# Minibinder mutations against a rosid pentatricopeptide repeat protein

The target was a pentatricopeptide repeat-containing protein from rosids.

Target sequence: MKDRDVVSYSAMITALANHGKSEEAVHTFLKMKEEGIKPNQVTFIAVLNACSQGGLVEEGLKHFELMTQNFGIEPLLEHLTCMVDLLGKAGQLEKAYGVIMEYTNAVDGGVWGALLGACKVHGNAELGEIAARHLFEIELDDAGNYVILANIYASVGKWKDAERVRLMMRERIKRKTPGLSWISSLR

Starting binder: SDDDEDAELDRRFAALAARTARLVAGASRSIRRRFRNLLRQLRAMPPSQRRIRLNVLQLFYDRVRRNQ

In silico complex, binder last:
Amino acid sequence: MKDRDVVSYSAMITALANHGKSEEAVHTFLKMKEEGIKPNQVTFIAVLNACSQGGLVEEGLKHFELMTQNFGIEPLLEHLTCMVDLLGKAGQLEKAYGVIMEYTNAVDGGVWGALLGACKVHGNAELGEIAARHLFEIELDDAGNYVILANIYASVGKWKDAERVRLMMRERIKRKTPGLSWISSLR
Amino acid sequence: SDDDEDAELDRRFAALAARTARLVAGASRSIRRRFRNLLRQLRAMPPSQRRIRLNVLQLFYDRVRRNQ
Repeated sequence: MKDRDVVSYSAMITALANHGKSEEAVHTFLKMKEEGIKPNQVTFIAVLNACSQGGLVEEGLKHFELMTQNFGIEPLLEHLTCMVDLLGKAGQLEKAYGVIMEYTNAVDGGVWGALLGACKVHGNAELGEIAARHLFEIELDDAGNYVILANIYASVGKWKDAERVRLMMRERIKRKTPGLSWISSLR
Repeated sequence: SDDDEDAELDRRFAALAARTARLVAGASRSIRRRFRNLLRQLRAMPPSQRRIRLNVLQLFYDRVRRNQ
């Protein structure tokens, strides 16, 4: 009989995931539960990260629901990031967006950035624009998000939309650095 | 025509929203709160995103139903 606790199991799951053994990490999590050791927030970060690294989409969704429904654990930013990374890499962009929308108050610019990046990889301009527009409000000084969105539109042949986004970027830059002050309309 | 398609998407969204509301009425407080937050966000989406909002709501419905 070995005496194990939540900390040692969570560390084992993390280590297995980091060595590319994502299925073994999930198996270790199931063994932890069978031994009556109660998972916590850190445990779920470890197992969702393992699912994300291994591309285990259905397992990740299952364990996310287990965490929120059966264990009553409210997702942290780390859990949501893992889910968006997992679903985004798998090209399941509407599912990723749905997770964000359920937990809007818990996500940050990093999560919206992950969705935008996945939209670039998978050529999804519609969800890409949704993600970018949230980033425009959060990352006010970052022209990079406009460039990413314009490039997504160009990559799918939507040149009018790409130009529209470039005009939005130029308008934004003009407001920040005009020769006239931003209060010139008040004179 | 595009107007006919838009009207059909709006009808499907309203029907799905009503169906989802009935599904979550017997669900946990956490699921009901998630639905209200989601529905508020989807209703605020611009008309050009009718298909996206329908798909997102369908995915939520399917997930809740599967976990019943």

All structures and binding effects below come from computation, not experiment.

## Arginine 34 to tyrosine, valine 56 to lysine

Arg34, in the binder's second helix, formed salt bridges with target Glu65 and Glu102 and hydrogen-bonded to Tyr103. Val56, in its third helix, lay against target Tyr97. Substituting tyrosine and lysine was predicted to be strongly deleterious, and no reliable bound structure emerged. Losing one charge and burying another could each have contributed.

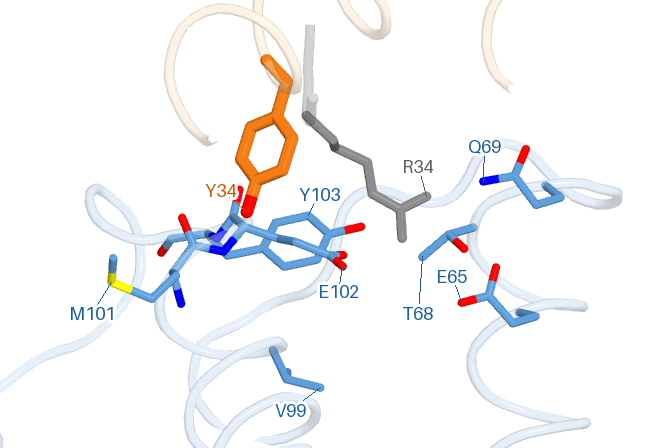
Arginine 34 to tyrosine, overlaid on the earlier pose near target Glu65, Glu102 and Tyr103, with the old side chain gray, the new one orange and target residues blue. Throughout, dashed lines are the polar contacts of just the one model drawn; a bond that most other predictions lack is treated as absent in the text.

## Asparagine 37 to glutamate, phenylalanine 60 to lysine

Binder Asn37, in helix 2, hydrogen-bonded to the target backbone at Met101 and Glu102, while Phe60, in helix 3, rested on Glu102. With both replaced by charged residues, predicted affinity fell sharply. The model could not place this variant confidently, leaving the cause unresolved.

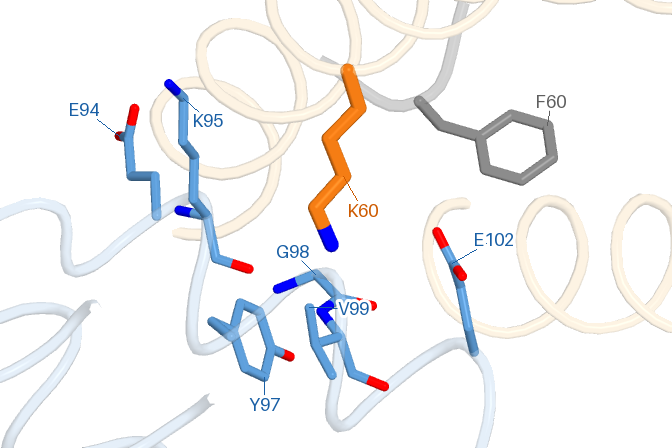
Phenylalanine 60 to lysine, overlaid on the earlier pose near target Tyr97, Gly98 and Glu102.

## Glutamine 41 to phenylalanine

Binder Gln41, in helix 2, lay against target Met101. The phenylalanine variant was a much poorer predicted binder and had no dependable pose. A rigid, nonpolar ring probably suited this site badly.

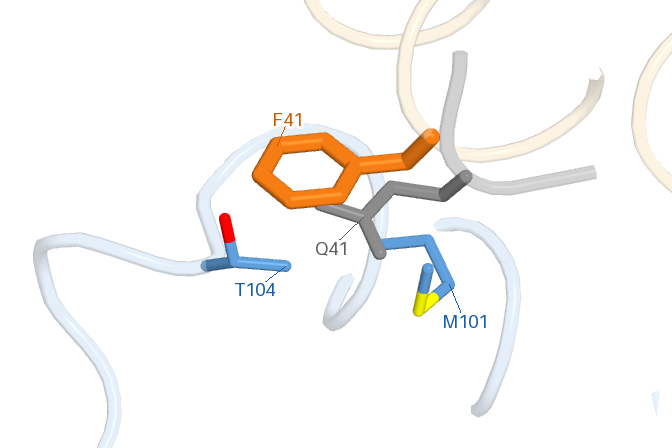
Glutamine 41 to phenylalanine, with target Met101 and Thr104.

## Glutamine 41 to leucine, arginine 63 to asparagine

This variant paired leucine at the Met101 contact with replacement of binder Arg63, which bridged from helix 3 to target Glu65 and Glu102. It was computed to be highly unfavorable, again without a trustworthy pose. Lost charge pairing was a plausible cause, but the mutations could not be separated.

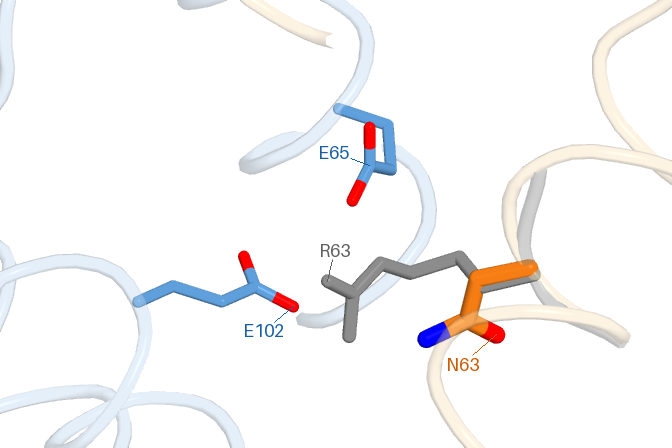
Arginine 63 to asparagine, overlaid on the earlier pose near target Glu65 and Glu102.

## Methionine 45 to valine, glutamine 49 to arginine

Both mutations lay in a binder loop, where Met45 touched target Tyr97 and Gln49 touched Ile130. Predicted affinity rose, and this variant became the best design so far. Val45 only grazed the target, but Arg49 kept the Ile130 contact and added a salt bridge to Glu126. Binder Leu42 also reached target Met101. Any of these shifts might have helped.

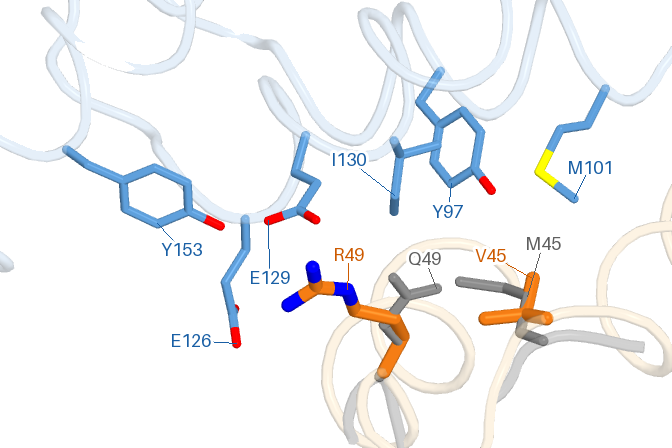
Glutamine 49 to arginine and methionine 45 to valine, with target Tyr97, Met101, Glu126 and Ile130.

## Glutamine 41 to asparagine

Binder Gln41 now touched target Met101 and Thr104. Shortening it to asparagine was predicted to be beneficial, and the mutation was carried forward. Asn41 retained that packing and hydrogen-bonded to Thr104 and the Met101 backbone. The shorter side chain apparently positioned its amide better, outweighing contacts lost by binder Asn37 and Leu42.

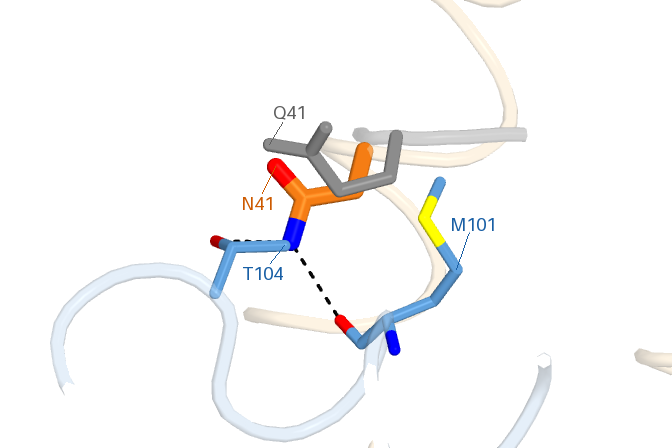
Glutamine 41 to asparagine, with target Met101 and Thr104.

## Arginine 34 to histidine, arginine 49 to glutamine

Binder Arg34 held target Glu65, Glu102 and Tyr103, while Arg49 lay on Ile130, now close to the like-charged target Arg133. The histidine and glutamine variant was a poorer predicted binder. Gln49 gained a hydrogen bond to target Tyr97, and His34 still bonded to Tyr103. The salt bridges from position 34 were gone, however, which may explain the decline.

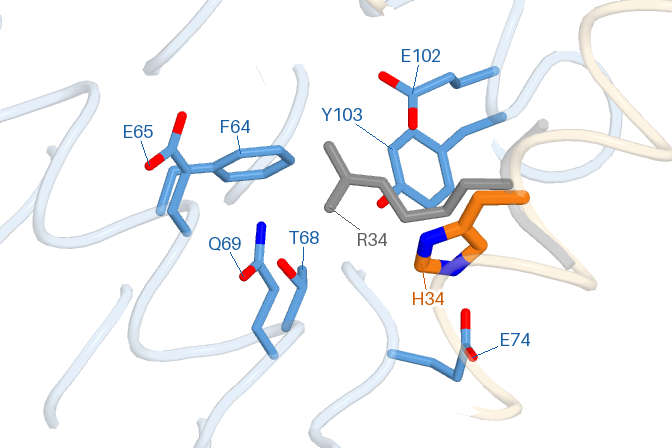
Arginine 34 to histidine, with target Glu65, Glu102 and Tyr103.

## Arginine 49 to serine

Serine alone replaced binder Arg49, between target Ile130 and Arg133. The mutation was predicted to be neutral and was not kept. Ser49 scarcely reached Ile130, so either this contact mattered little or relief from charge repulsion offset its loss.

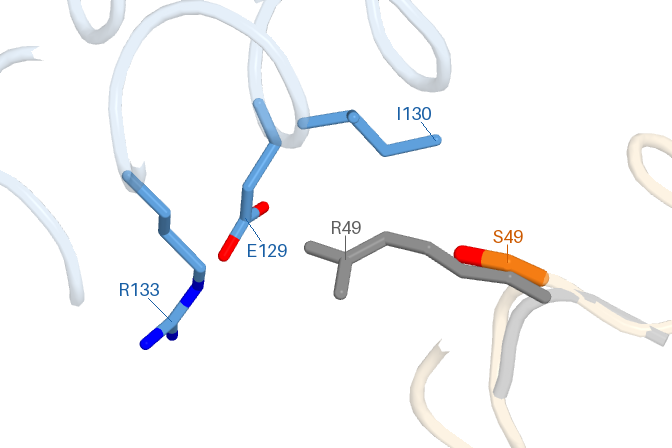
Arginine 49 to serine, with target Glu129, Ile130 and Arg133.

## Asparagine 37 to leucine, asparagine 41 to glutamine

Binder Asn37 by now only brushed target Met101 and Glu102, whereas Asn41 hydrogen-bonded to Met101 and Thr104. With leucine and glutamine there, the design was far less likely to bind, by the model, and its placement was uncertain. Undoing the earlier gain at position 41 probably contributed, though Leu37 may have added to the loss.

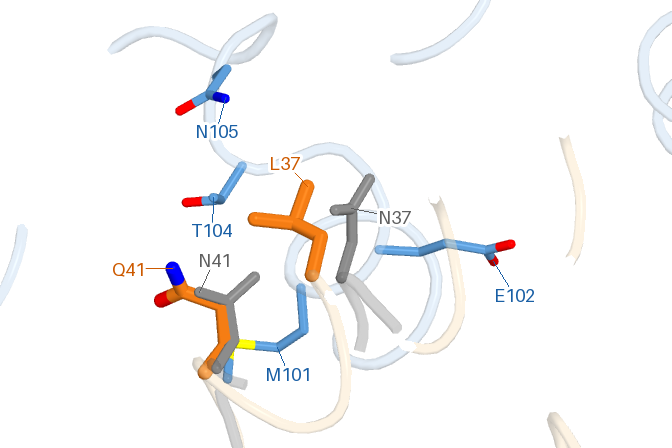
Asparagine 41 to glutamine and asparagine 37 to leucine, with target Met101, Glu102 and Thr104.

## Arginine 34 to tyrosine

Here tyrosine alone replaced binder Arg34, the partner of target Glu65, Glu102 and Tyr103. Predicted affinity fell steeply. Tyr34 packed against target Thr68, Glu102 and Tyr103 and hydrogen-bonded to Glu74, but could form no salt bridges. This suggested that the acidic pocket needed a positive charge more than extra packing.

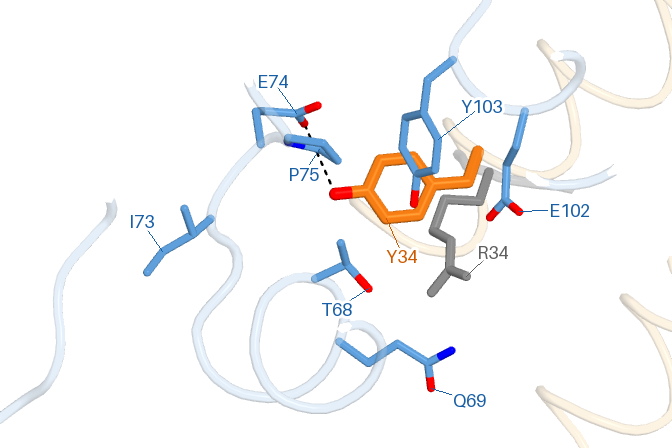
Arginine 34 to tyrosine, with target Thr68, Glu74, Glu102 and Tyr103.

## Arginine 49 to methionine, leucine 59 to methionine

Methionine replaced both binder Arg49, on target Ile130, and Leu59, which lay in helix 3 against target Glu94 and Lys95. The pair was computed to be very unfavorable. Both methionines kept the local packing, and Met49 also touched target Glu126. Elsewhere, binder Arg34 lost its salt bridges, so the damage may have been indirect.

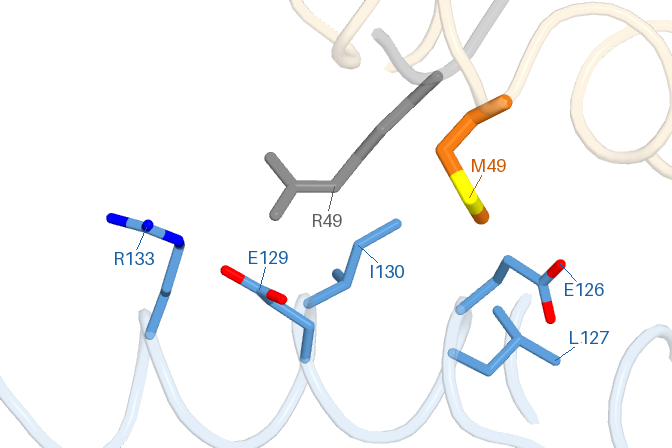
Arginine 49 to methionine, with target Glu126, Ile130 and Arg133.

## Asparagine 41 to leucine, leucine 59 to methionine

This variant changed binder Asn41, bonded to target Met101 and Thr104, along with Leu59, on Glu94 and Lys95. It was a far poorer predicted binder. Met59 preserved its contacts, but Leu41 touched only Met101 and could not supply the amide's hydrogen bonds. Binder Arg33 and Arg34 also lost salt bridges to target Glu74 and Glu65, respectively. Either mutation could have been responsible.

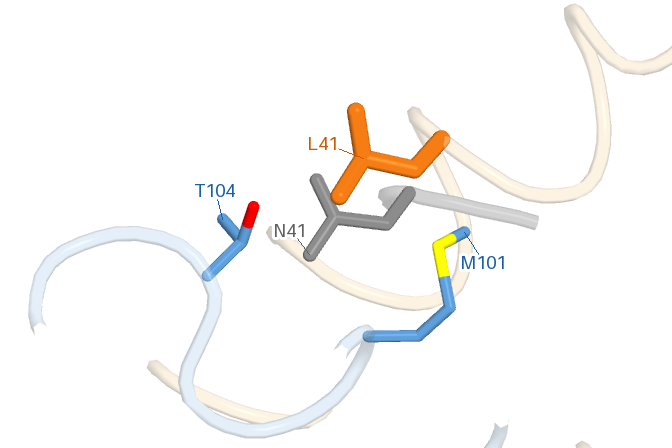
Asparagine 41 to leucine, with target Met101 and Thr104.

## Arginine 33 to threonine, arginine 34 to methionine

In binder helix 2, Arg33 paired with target Glu74, and Arg34 with Glu65 and Glu102. Removing both charges was predicted to be severely deleterious. Thr33 made no lasting contact, and Met34 merely rested on target Gln69 and Tyr103. The result was consistent with a need for positive charge at position 34.

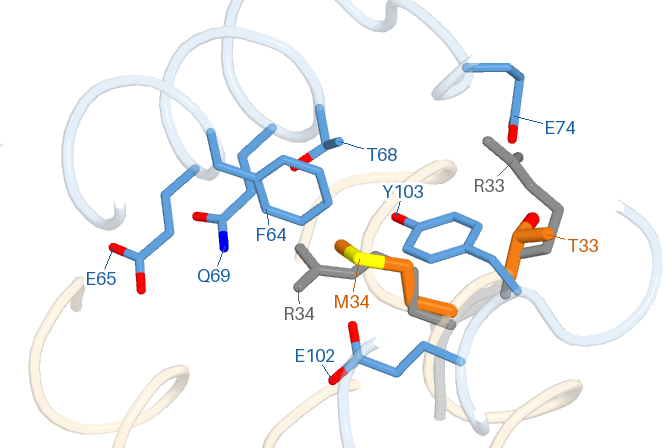
Arginine 34 to methionine and arginine 33 to threonine, with target Glu65, Gln69, Glu74, Glu102 and Tyr103.

## Arginine 33 to proline

Proline replaced binder Arg33, the partner of target Glu74. Predicted affinity was essentially unchanged, and the best design so far was retained. Pro33 had no steady contact with the target, suggesting that this salt bridge was dispensable and that the preceding loss arose mainly at position 34.

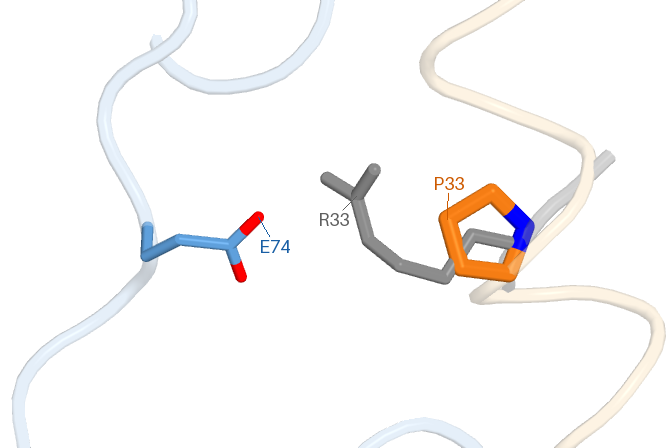
Arginine 33 to proline, with target Glu74.

## Serine 48 to asparagine, asparagine 67 to leucine

Binder Ser48, in the loop, and Asn67, in helix 3, only grazed target Glu126 and Gln69, respectively. The double mutation was computed to be favorable and gave the new best design so far. Asn48 made no stable contact, while Leu67 packed against target Glu65, perhaps along its nonpolar stem. Binder Arg49 also no longer sat close to target Arg133. Added packing and reduced repulsion were both plausible explanations.

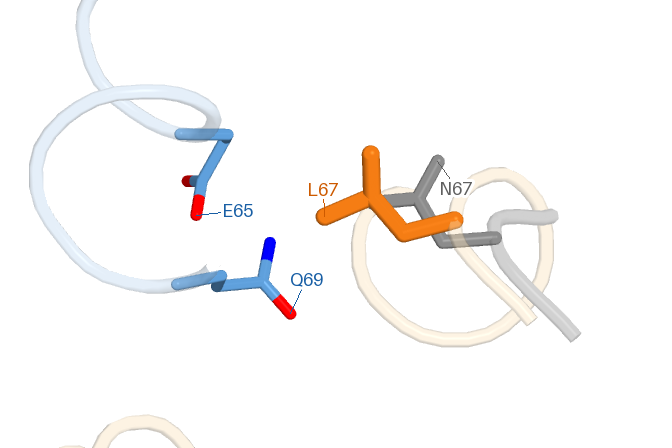
Asparagine 67 to leucine, with target Glu65 and Gln69.

## Serine 30 to tyrosine, leucine 59 to phenylalanine

Aromatic residues replaced binder Ser30, in helix 2 just within reach of target Thr68, and Leu59, on Glu94 and Lys95. This variant was less likely to bind, by the model. Tyr30 gained contacts with target Thr68, Glu74 and Tyr103, while Phe59 traded Glu94 for Leu61. Binder Leu67 lost its packing, hinting that the added bulk disturbed the fit.

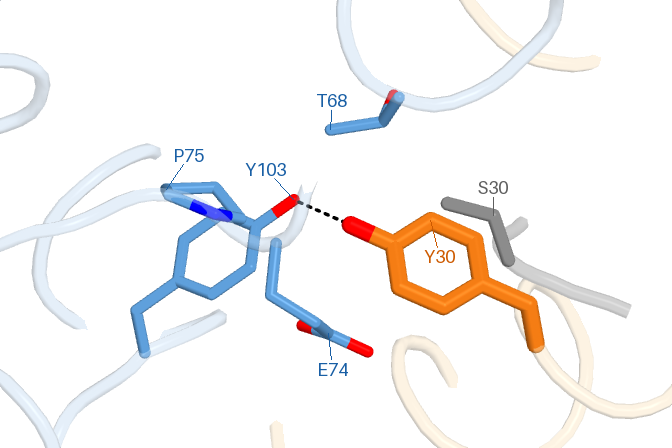
Serine 30 to tyrosine, with target Thr68, Glu74 and Tyr103.

## Isoleucine 31 to leucine, valine 56 to alanine

Binder Ile31, in helix 2, touched target Gln69, and Val56 touched Tyr97. With leucine and alanine in their place, predicted affinity dropped greatly. Both contacts persisted, although binder Asn41 stopped packing against target Met101. The contacts did not readily explain so large a loss.

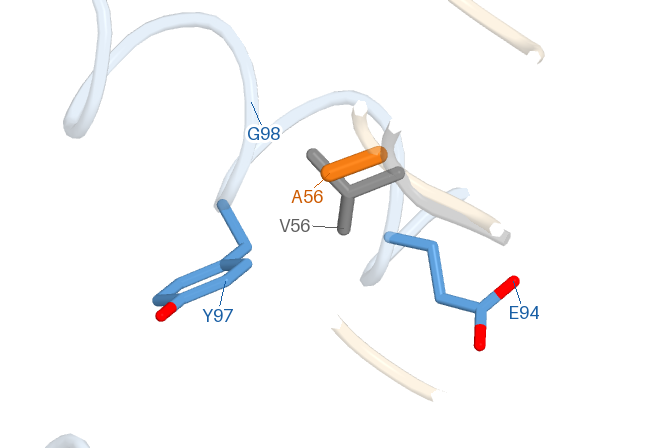
Valine 56 to alanine, with target Glu94, Tyr97 and Gly98.

## Final design

The best design overall combined glutamine 41 to asparagine, methionine 45 to valine, serine 48 to asparagine, glutamine 49 to arginine and asparagine 67 to leucine. It was a far better predicted binder than the starting design, with a confidently modelled interface.

Final binder: SDDDEDAELDRRFAALAARTARLVAGASRSIRRRFRNLLRNLRAVPPNRRRIRLNVLQLFYDRVRRLQ

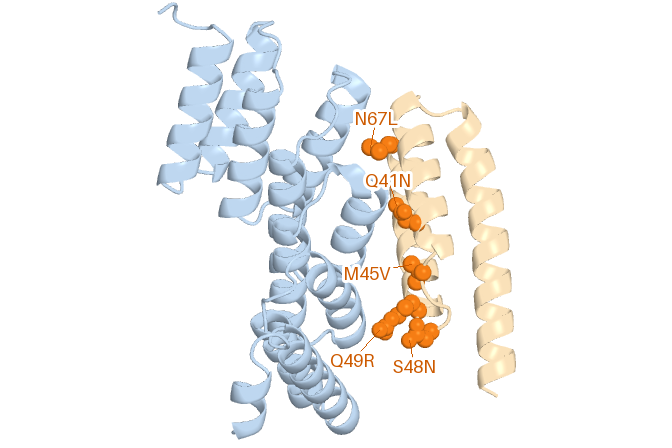
The final complex, with the target pale blue, the binder pale orange and side chains that differ from the start as orange spheres.

## What the predictions favored

The clearest preferences were for arginine at binder position 34, reaching target Glu65, Glu102 and Tyr103, and a short amide at 41, hydrogen-bonding to Thr104 and the Met101 backbone. Every variant with an uncharged residue at 34, or a nonpolar one at 41, lost predicted affinity.

Along binder helix 3, the favored design placed Val56 on target Tyr97, Leu59 on Glu94 and Lys95, Phe60 on Glu102, and Arg63 and Leu67 on Glu65. These were varied only in pairs, so the case for each was weaker. Binder positions 33 and 49 tolerated proline and serine, respectively.

Overall, the predictions favored matching the target's acidic pocket and exposed backbone while keeping the neighboring nonpolar packing intact. They argued against trading those polar interactions for bulk, even when the larger side chain touched more of the target.